Engineer: The binder covers a surface of the DUF91 domain-containing protein from Cyanophyceae where a helix lies beside a stretch rich in lysines and hydrophobic residues.

The target is: MLRQSKGKFLFKSESLLEEFIWLHLSSLLNLTKVKKQHIINKQNRADILGVNSLGNLAILELKKGGDKGSIDQLIRYKNNLINDRPQTSEFSKVDFNKDFLLIAVASYFSDSTITYAETKIPGCLLLTYQVKKNFKRRIPFNIDKY

The starting minibinder, 88 residues long, is: GLRELLAEYDRKLQAAKNEDEAQDVWGDYYFEATEMHAAGEATEREINIAFELIGAMAEYKVSDGNPELKAEVERIERELEEEIRRNQ

Predicted starting complex, target first:
């Protein structure tokens, strides 16, 4: 559980969480930046796209609170990107013939969400984050596999 | 701007009465700097140097005047000033 009252500047919006993870994408998740807020089509916009060193596209969905709907969003974005592959230079390091990394980030995941993810996208990474205001850390933030 | 944010951070950090208060200030301003980048008020390179500076200033504060840490803060301050001028 997060102590959000002490870090109220940290959680004004989901976009702030998104910006923070974007700025630290390499150190937090070992991913190279591809694009944020990528418009897939009129109804679908991915929060963060990254790529690992092997060329796998990573699709990240972020919630500042508990997860709600990320699994369905990730499925939709994966399916759309398989069928309509971006050709712009931001995607030059992506190998679209490799599996996508589907990543949900939230403050917590319910048991029903975990079961749903295991059923629908069994390789999905469910990551929890915490604000950590401790000088022994380089960044006042932690992210863990659930 | 970024200079004003860091001046405010310095004042708040100096006013901190103990390590817990200093940690709160450090965390808060780390995320305030993130918000400045999101608002387009600083470049990614400027913000990355600012993150380093925010950390170094906190270490210096809790060290009670360690001269090696003071020198480190001054080095990073110069690096940031050069980057800001380069982008003007």
């Amino acid at each position: 559980m997060l102590r959000q009252s002490k870090g109220k500047f940290l959680f004004k919006s989901e976009s702030l969480l998104e910006e923070f993870i974007w700025l630290h994408l390499s150190s937090l998740l070992n991913l190279t930046k591809v694009k944020k807020q990528h418009i897939i089509n009129k109804q679908n916009r991915a929060d963060i796209l990254g790529v690992n060193s092997l060329g796998n596209l990573a699709i990240l969905e972020l919630k500042k609170g508990g997860d709600k709907g990320s699994i369905d969003q990730l499925i939709r974005y994966k399916n759309n990107l398989i069928n309509d592959r971006p050709q712009t230079s931001e995607f030059s390091k992506v190998d679209f013939n490799k599996d996508f990394l589907l990543i949900a980030v939230a403050s917590y995941f319910s048991d029903s969400t975990i079961t749903y993810a295991e059923t629908k996208i069994p390789g999905c990474l469910l990551l929890t984050y915490q604000v950590k205001k401790n000088f022994k850390r380089r960044i006042p933030f932690n992210i863990d596999k659930y | 701007g970024l200079r004003e944010l860091l001046a405010e951070y310095d004042r708040k950090l100096q006013a901190a009465k103990n390590e817990d208060e200093a940690q709160d200030v450090w965390g808060d301003y780390y995320f305030e700097a993130t918000e400045m980048h999101a608002a387009g008020e600083a470049t990614e390179r400027e913000i990355n140097i600012a993150f380093e500076l925010i950390g170094a200033m906190a270490e210096y504060k809790v060290s009670d005047g360690n001269p090696e840490l003071k020198a480190e803060v001054e080095r990073i301050e110069r690096e940031l000033e050069e980057e800001i001028r380069r982008n003007q």

How do they meet?

Analyst: Every structure and outcome here is a computational prediction, and none comes from an assay. The binder's second and third helices lie across the target helix around F20, L23 and H24, and reach the target stretch from K133 to P140. Each step alters the baseline, the best design so far.

Engineer: Binder Q23, in helix 2, touches target N134 and hydrogen-bonds to the backbone of K133 and F135. Which binds more tightly, Q23R or the baseline?

Analyst: The baseline is predicted to, so it stays. The variant has no reliable placement. Arginine's length and positive charge may be awkward beside target K133.

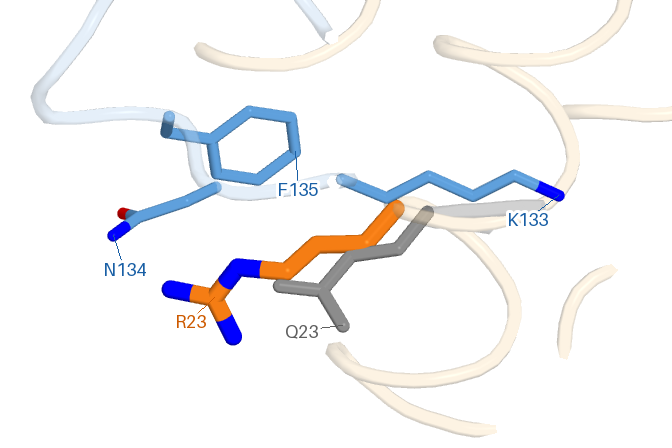
Q23R is shown with target K133, N134 and F135, with the old side chain gray, the new one orange and target residues blue. Here and below, any dashes link polar atoms that lie close in one sampled model; the text counts only contacts that most of the models share.

Engineer: Binder A22, in helix 2, rests against target F135. Would A22V keep, gain or lose binding?

Analyst: It is expected to keep it, and the baseline stays. Valine makes no lasting target contact, suggesting that alanine's contact matters little.

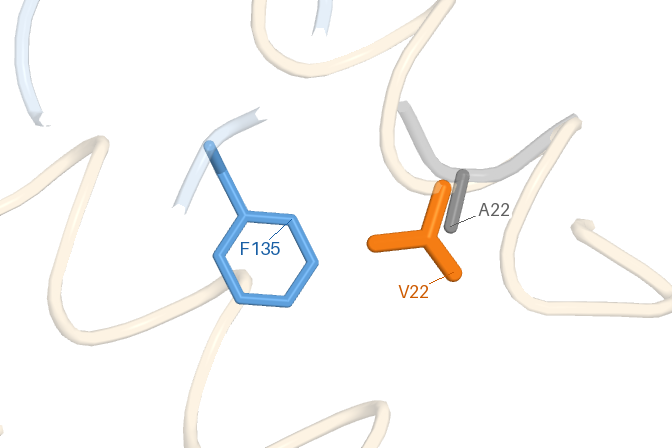
A22V is shown beside target F135.

Engineer: D24W/Y30I/A38H alters helix 2. Binder D24 grazes target K133, Y30 lies against target F20, H24, I139 and P140, and A38 meets target E19. Should I expect a boost?

Analyst: No, expect a steep decline, so all are dropped. The binding arrangement is uncertain. Losing tyrosine's ring or adding bulk elsewhere could be responsible.

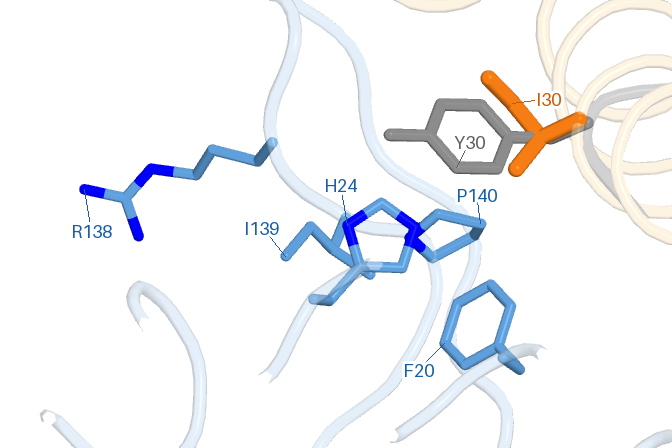
Y30I is shown with target F20, H24, R138, I139 and P140.

Engineer: Binder F31, in helix 2, sits against target F20 and P140. Does F31R hurt binding?

Analyst: Yes, predicted binding suffers badly, and F31 stays. No dependable complex emerges, plausibly because a charge is costly to bury among hydrophobic residues.

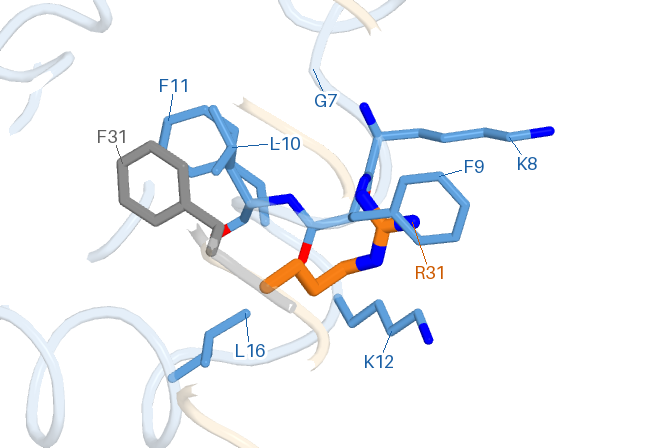
F31R, overlaid on the earlier design's pose, is shown near target F9, L10, F11 and L16.

Engineer: Y30H replaces the binder tyrosine touching target F20, H24, I139 and P140. Which binds more tightly, variant or baseline?

Analyst: The variant is predicted to, and becomes the baseline. H30 still meets target F20 and P140, leaves I139 and hydrogen-bonds to H24. Binder W26 gains target R137, while binder T34 loses target L16. A compact ring that both packs and hydrogen-bonds probably suits this partly polar spot.

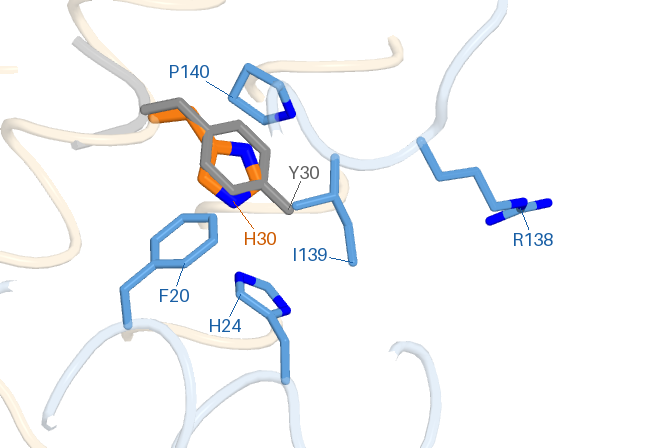
Y30H is shown with target F20, H24, R138, I139 and P140.

Engineer: Binder Q23 now touches target N134 and F135, hydrogen-bonding to the latter's backbone. Would Q23N keep, gain or lose binding?

Analyst: A gain is predicted, and the swap carries forward. N23 preserves those contacts and adds target K133, which also forms a salt bridge with binder D24. Binder W26 releases target R137, and H30 releases target F20. The shorter amide may let the helix settle closer to target K133.

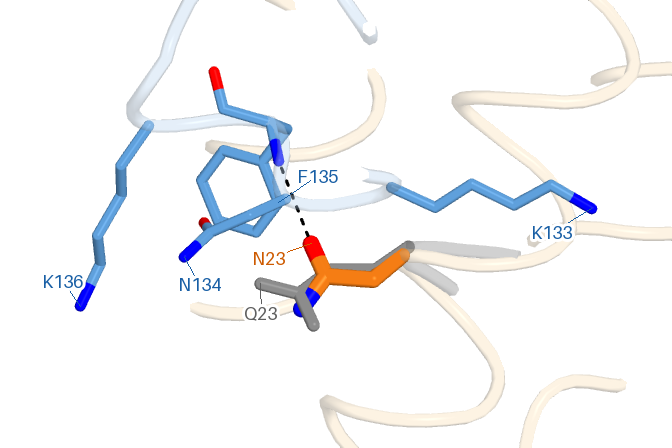
Q23N is shown with target K133, N134, F135 and K136.

Engineer: Binder N23 lies along target K133 to F135, holding that backbone bond. Should I expect N23L to boost binding?

Analyst: No, expect a large decline, so N23 stays. Leucine touches only target F135, although binder H30 regains target F20. Leucine's side chain is similar in size but cannot hydrogen-bond, which points to the amide's importance.

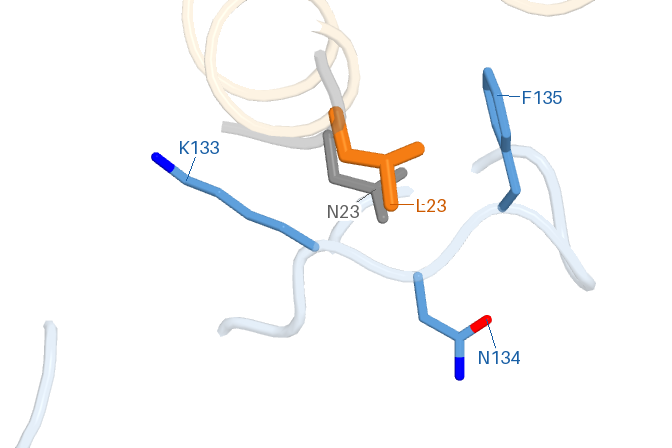
N23L is shown with target K133, N134 and F135.

Engineer: Binder V62, in helix 3, touches target F135, while E8 in helix 1 and L69 in helix 4 have no regular target partner. Does E8D/V62T/L69A hurt?

Analyst: No, predicted binding is essentially unchanged, and the baseline stays. Binder D8 and A69 remain uninvolved. T62 still meets target F135, probably because threonine shares valine's branched shape.

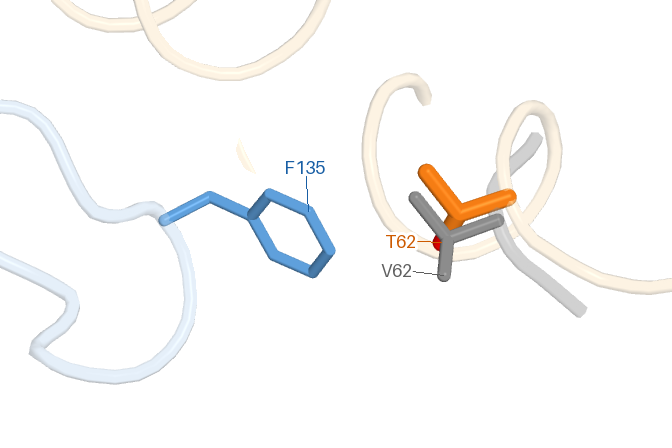
V62T is shown beside target F135.

Engineer: Binder D24 forms a salt bridge with target K133. Which binds more tightly, D24T or the baseline?

Analyst: Neither; they are modelled as equivalent, and D24 stays. Threonine only brushes the lysine, so the bridge seems to add little, as is common for charge pairs exposed to water.

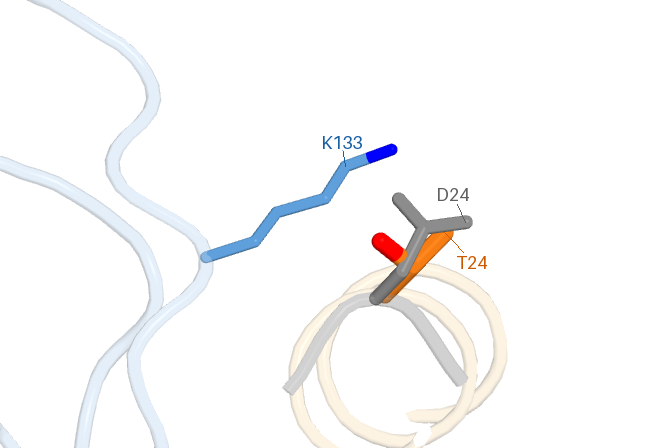
D24T is shown beside target K133.

Engineer: Binder A42, in a loop, has no stable target contact. In helix 3, N48 skims target L23 and V62 meets target F135. Would A42G/N48Q/V62T keep, gain or lose binding?

Analyst: It is expected to gain, and all three join the baseline. Q48 hydrogen-bonds to the backbone of target L23, T62 keeps target F135, and G42 stays off the interface. Glutamine's longer reach is a plausible explanation, but no variant isolates it.

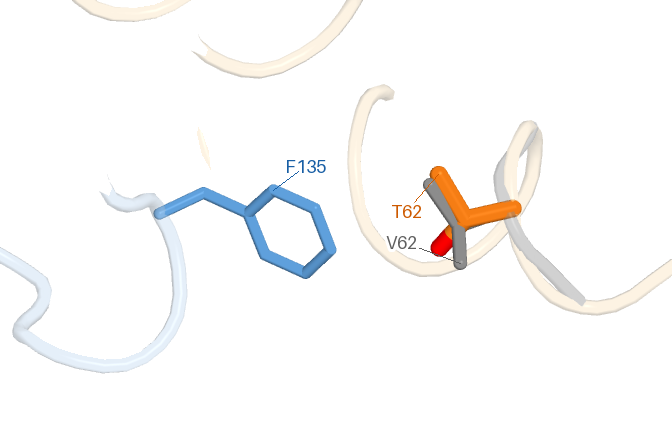
V62T is shown next to target F135.

Engineer: In helix 2, binder E32 grazes target M1, and H37 hydrogen-bonds to target E19 and touches L23. Binder E59, in helix 3, meets target F135. Should I expect a boost from E32Q/H37Y/E59D?

Analyst: No, expect no change; the baseline stays. Y37 lies against target E19 and L23 without the hydrogen bond, Q32 disengages, and D59 only skims target F135 and R138. Binder F31 and T34 gain target M1, and binder E44 hydrogen-bonds to target W22, but T34 loses target E19 and binder E35 loses target L16. These shifts may cancel.

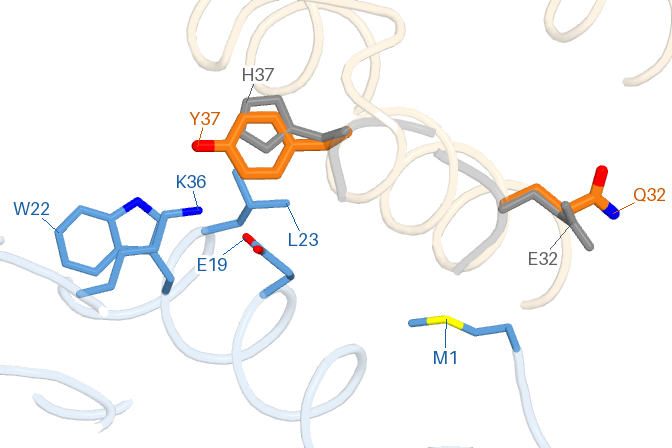
H37Y and E32Q are shown with target M1, E19, W22, L23 and K36.

Engineer: Binder D28, in helix 2, also forms a salt bridge with target K133. Does D28R hurt?

Analyst: Yes, it is predicted to hurt binding, so D28 stays. Arginine hardly contacts the lysine, and the charge reversal probably turns attraction into repulsion.

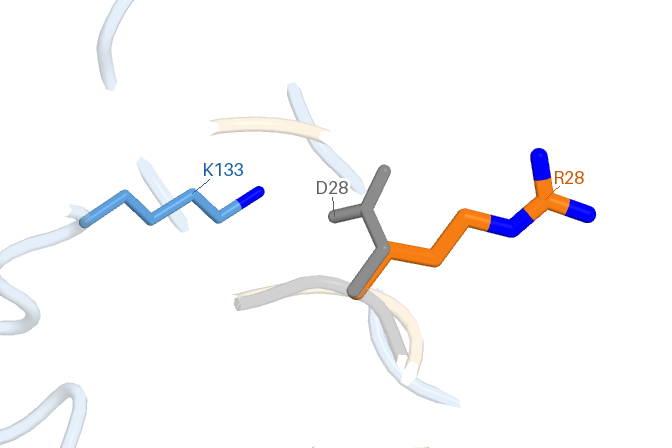
D28R is shown beside target K133.

Engineer: Binder A15, in helix 1, makes no sustained target contact. Which binds more tightly, A15E or the baseline?

Analyst: Neither, by prediction, and A15 stays. Binder F31 and T34 pick up target M1, but the glutamate itself finds no partner, which probably explains the tolerance.

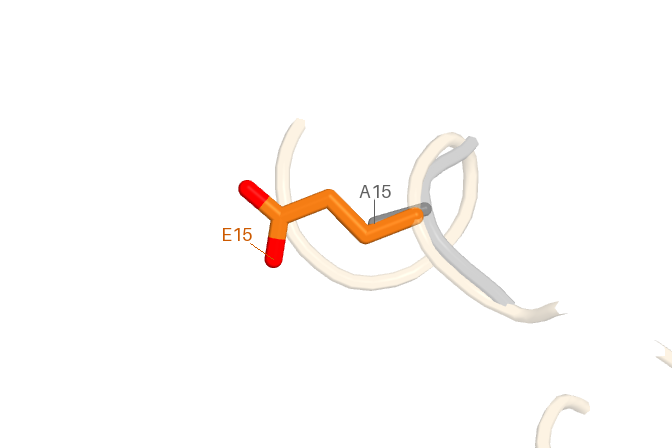
A15E is shown with no target residue close enough to draw.

Engineer: Binder W26, in helix 2, spreads over target K133 to F135 and R138 to P140. Would W26F keep, gain or lose binding?

Analyst: It is expected to keep it, and W26 stays. Phenylalanine loses target K133 and I139 but holds the rest, while binder E59 gains a salt bridge with target R138. A smaller aromatic ring appears sufficient, perhaps helped by that bridge.

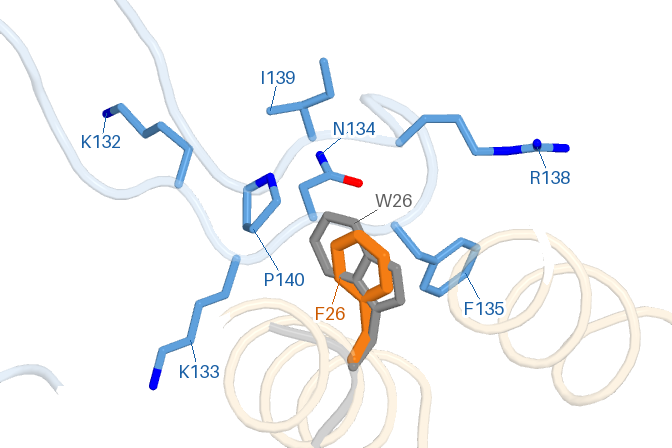
W26F is shown with target K132 to F135 and R138 to P140.

Engineer: Binder F31 now nestles among target L2, F11, F20, V131 and P140. Should I expect F31H to boost binding?

Analyst: No, expect a sharp decline; F31 stays. Histidine retains only target L2 and F11, though binder H30 regains target F20. A smaller, polar ring probably fills this hydrophobic pocket poorly.

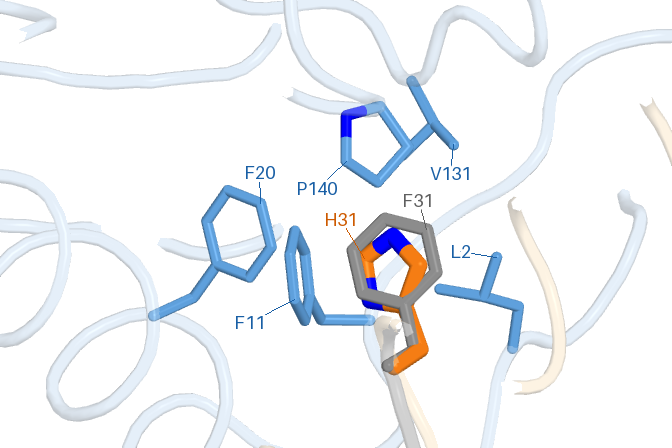
F31H is shown with target L2, F11, F20, V131 and P140.

Engineer: Binder H30 hydrogen-bonds to target H24 and touches P140, F31 fills that pocket, and E59 meets target F135. Does H30V/F31H/E59D hurt?

Analyst: Yes, the predicted loss is large, and the baseline stays. The binder cannot be placed with confidence. F31H alone is very damaging, so it could account for this, leaving the other swaps' effects unclear.

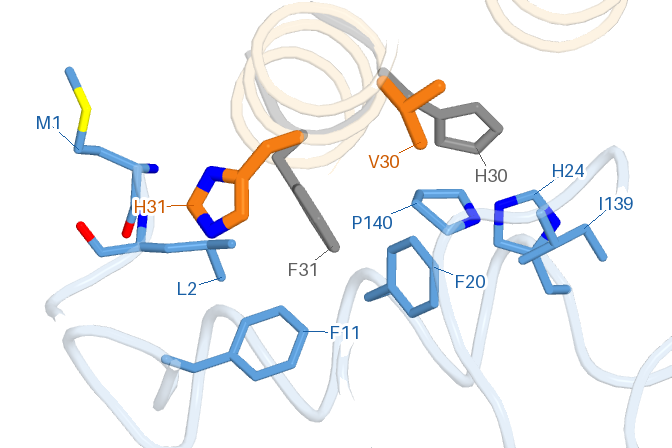
F31H and H30V, overlaid on the earlier design's pose, are shown with target L2, F11, F20, H24 and P140.

Engineer: F31A trims the binder's ring in that pocket to a methyl group. Which binds more tightly, variant or baseline?

Analyst: The baseline, by a wide predicted margin, so it stays. Alanine merely grazes target L10, while binder H30 regains target F20. It is presumably too small to replace the ring's packing.

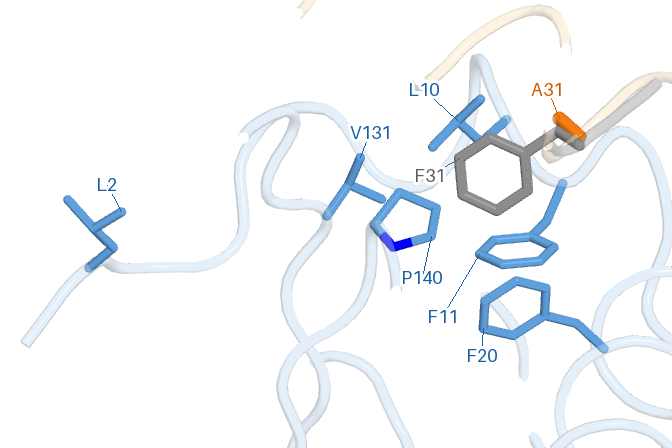
F31A is shown with target L2, L10, F11, F20, V131 and P140.

Engineer: F31Q puts an amide where binder F31 meets the same hydrophobic residues. Would it keep, gain or lose binding?

Analyst: It is expected to lose heavily, and F31 stays. Glutamine touches target F11 and hydrogen-bonds to the backbone of L10. Binder N23 adds a bond to target K133's backbone, and H30 regains target F20. These contacts apparently cannot repay the lost hydrophobic burial.

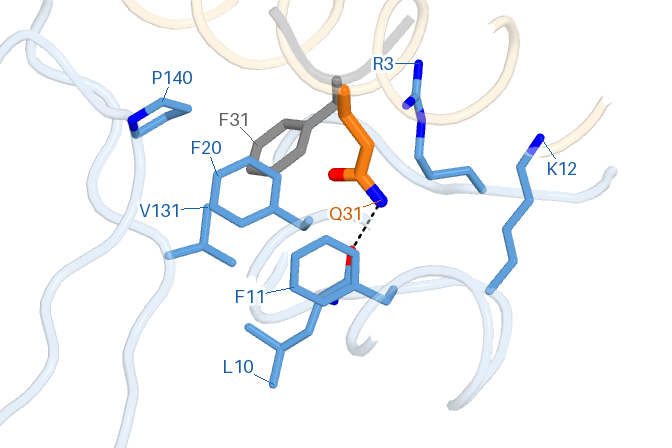
F31Q is shown with target L10, F11, F20, V131 and P140.

Engineer: Binder N23 bonds to target F135's backbone, F31 occupies the pocket, and A38 touches target E19. Should I expect a boost from N23D/F31D/A38K?

Analyst: No, expect a large decline, and none is kept. No trustworthy arrangement emerges. Charge in the pocket and the loss of asparagine's hydrogen-bond donor are plausible causes, but their effects cannot be separated.

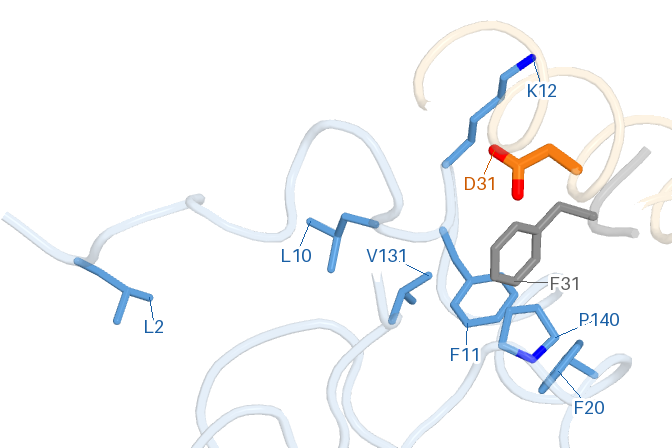
F31D is shown with target L2, F11, F20, V131 and P140.

Engineer: Which design comes out best overall?

Analyst: The one carrying Q23N/Y30H/A42G/N48Q/V62T. It is predicted to bind far better than the start, with a confidently modelled interface.

Its sequence is: GLRELLAEYDRKLQAAKNEDEANDVWGDYHFEATEMHAAGEGTEREIQIAFELIGAMAEYKTSDGNPELKAEVERIERELEEEIRRNQ

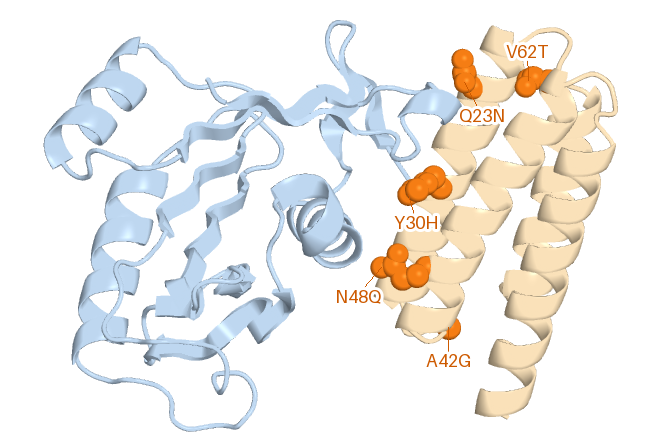
The whole final complex is shown with the target pale blue, the binder pale orange and side chains that differ from the start as orange spheres.

Engineer: What does this target want from a binder?

Analyst: The predictions favor an interface carried by helix 2. Position 31 suits phenylalanine, buried among target L2, F11, F20, V131 and P140. Position 23 favors an amide, preferably asparagine, bonding to target F135's backbone. Histidine at 30 pairs with target H24, aspartate at 28 complements target K133, and either tryptophan or phenylalanine serves at 26. In helix 3, Q48 reaches target L23's backbone, though its benefit is seen only together with G42 and T62.

Binder positions 15, 22 and 24 tolerate the single swaps tried. The predictions argue against small, polar or charged residues at 31, leucine at 23, and arginine at 23 or 28, beside target K133.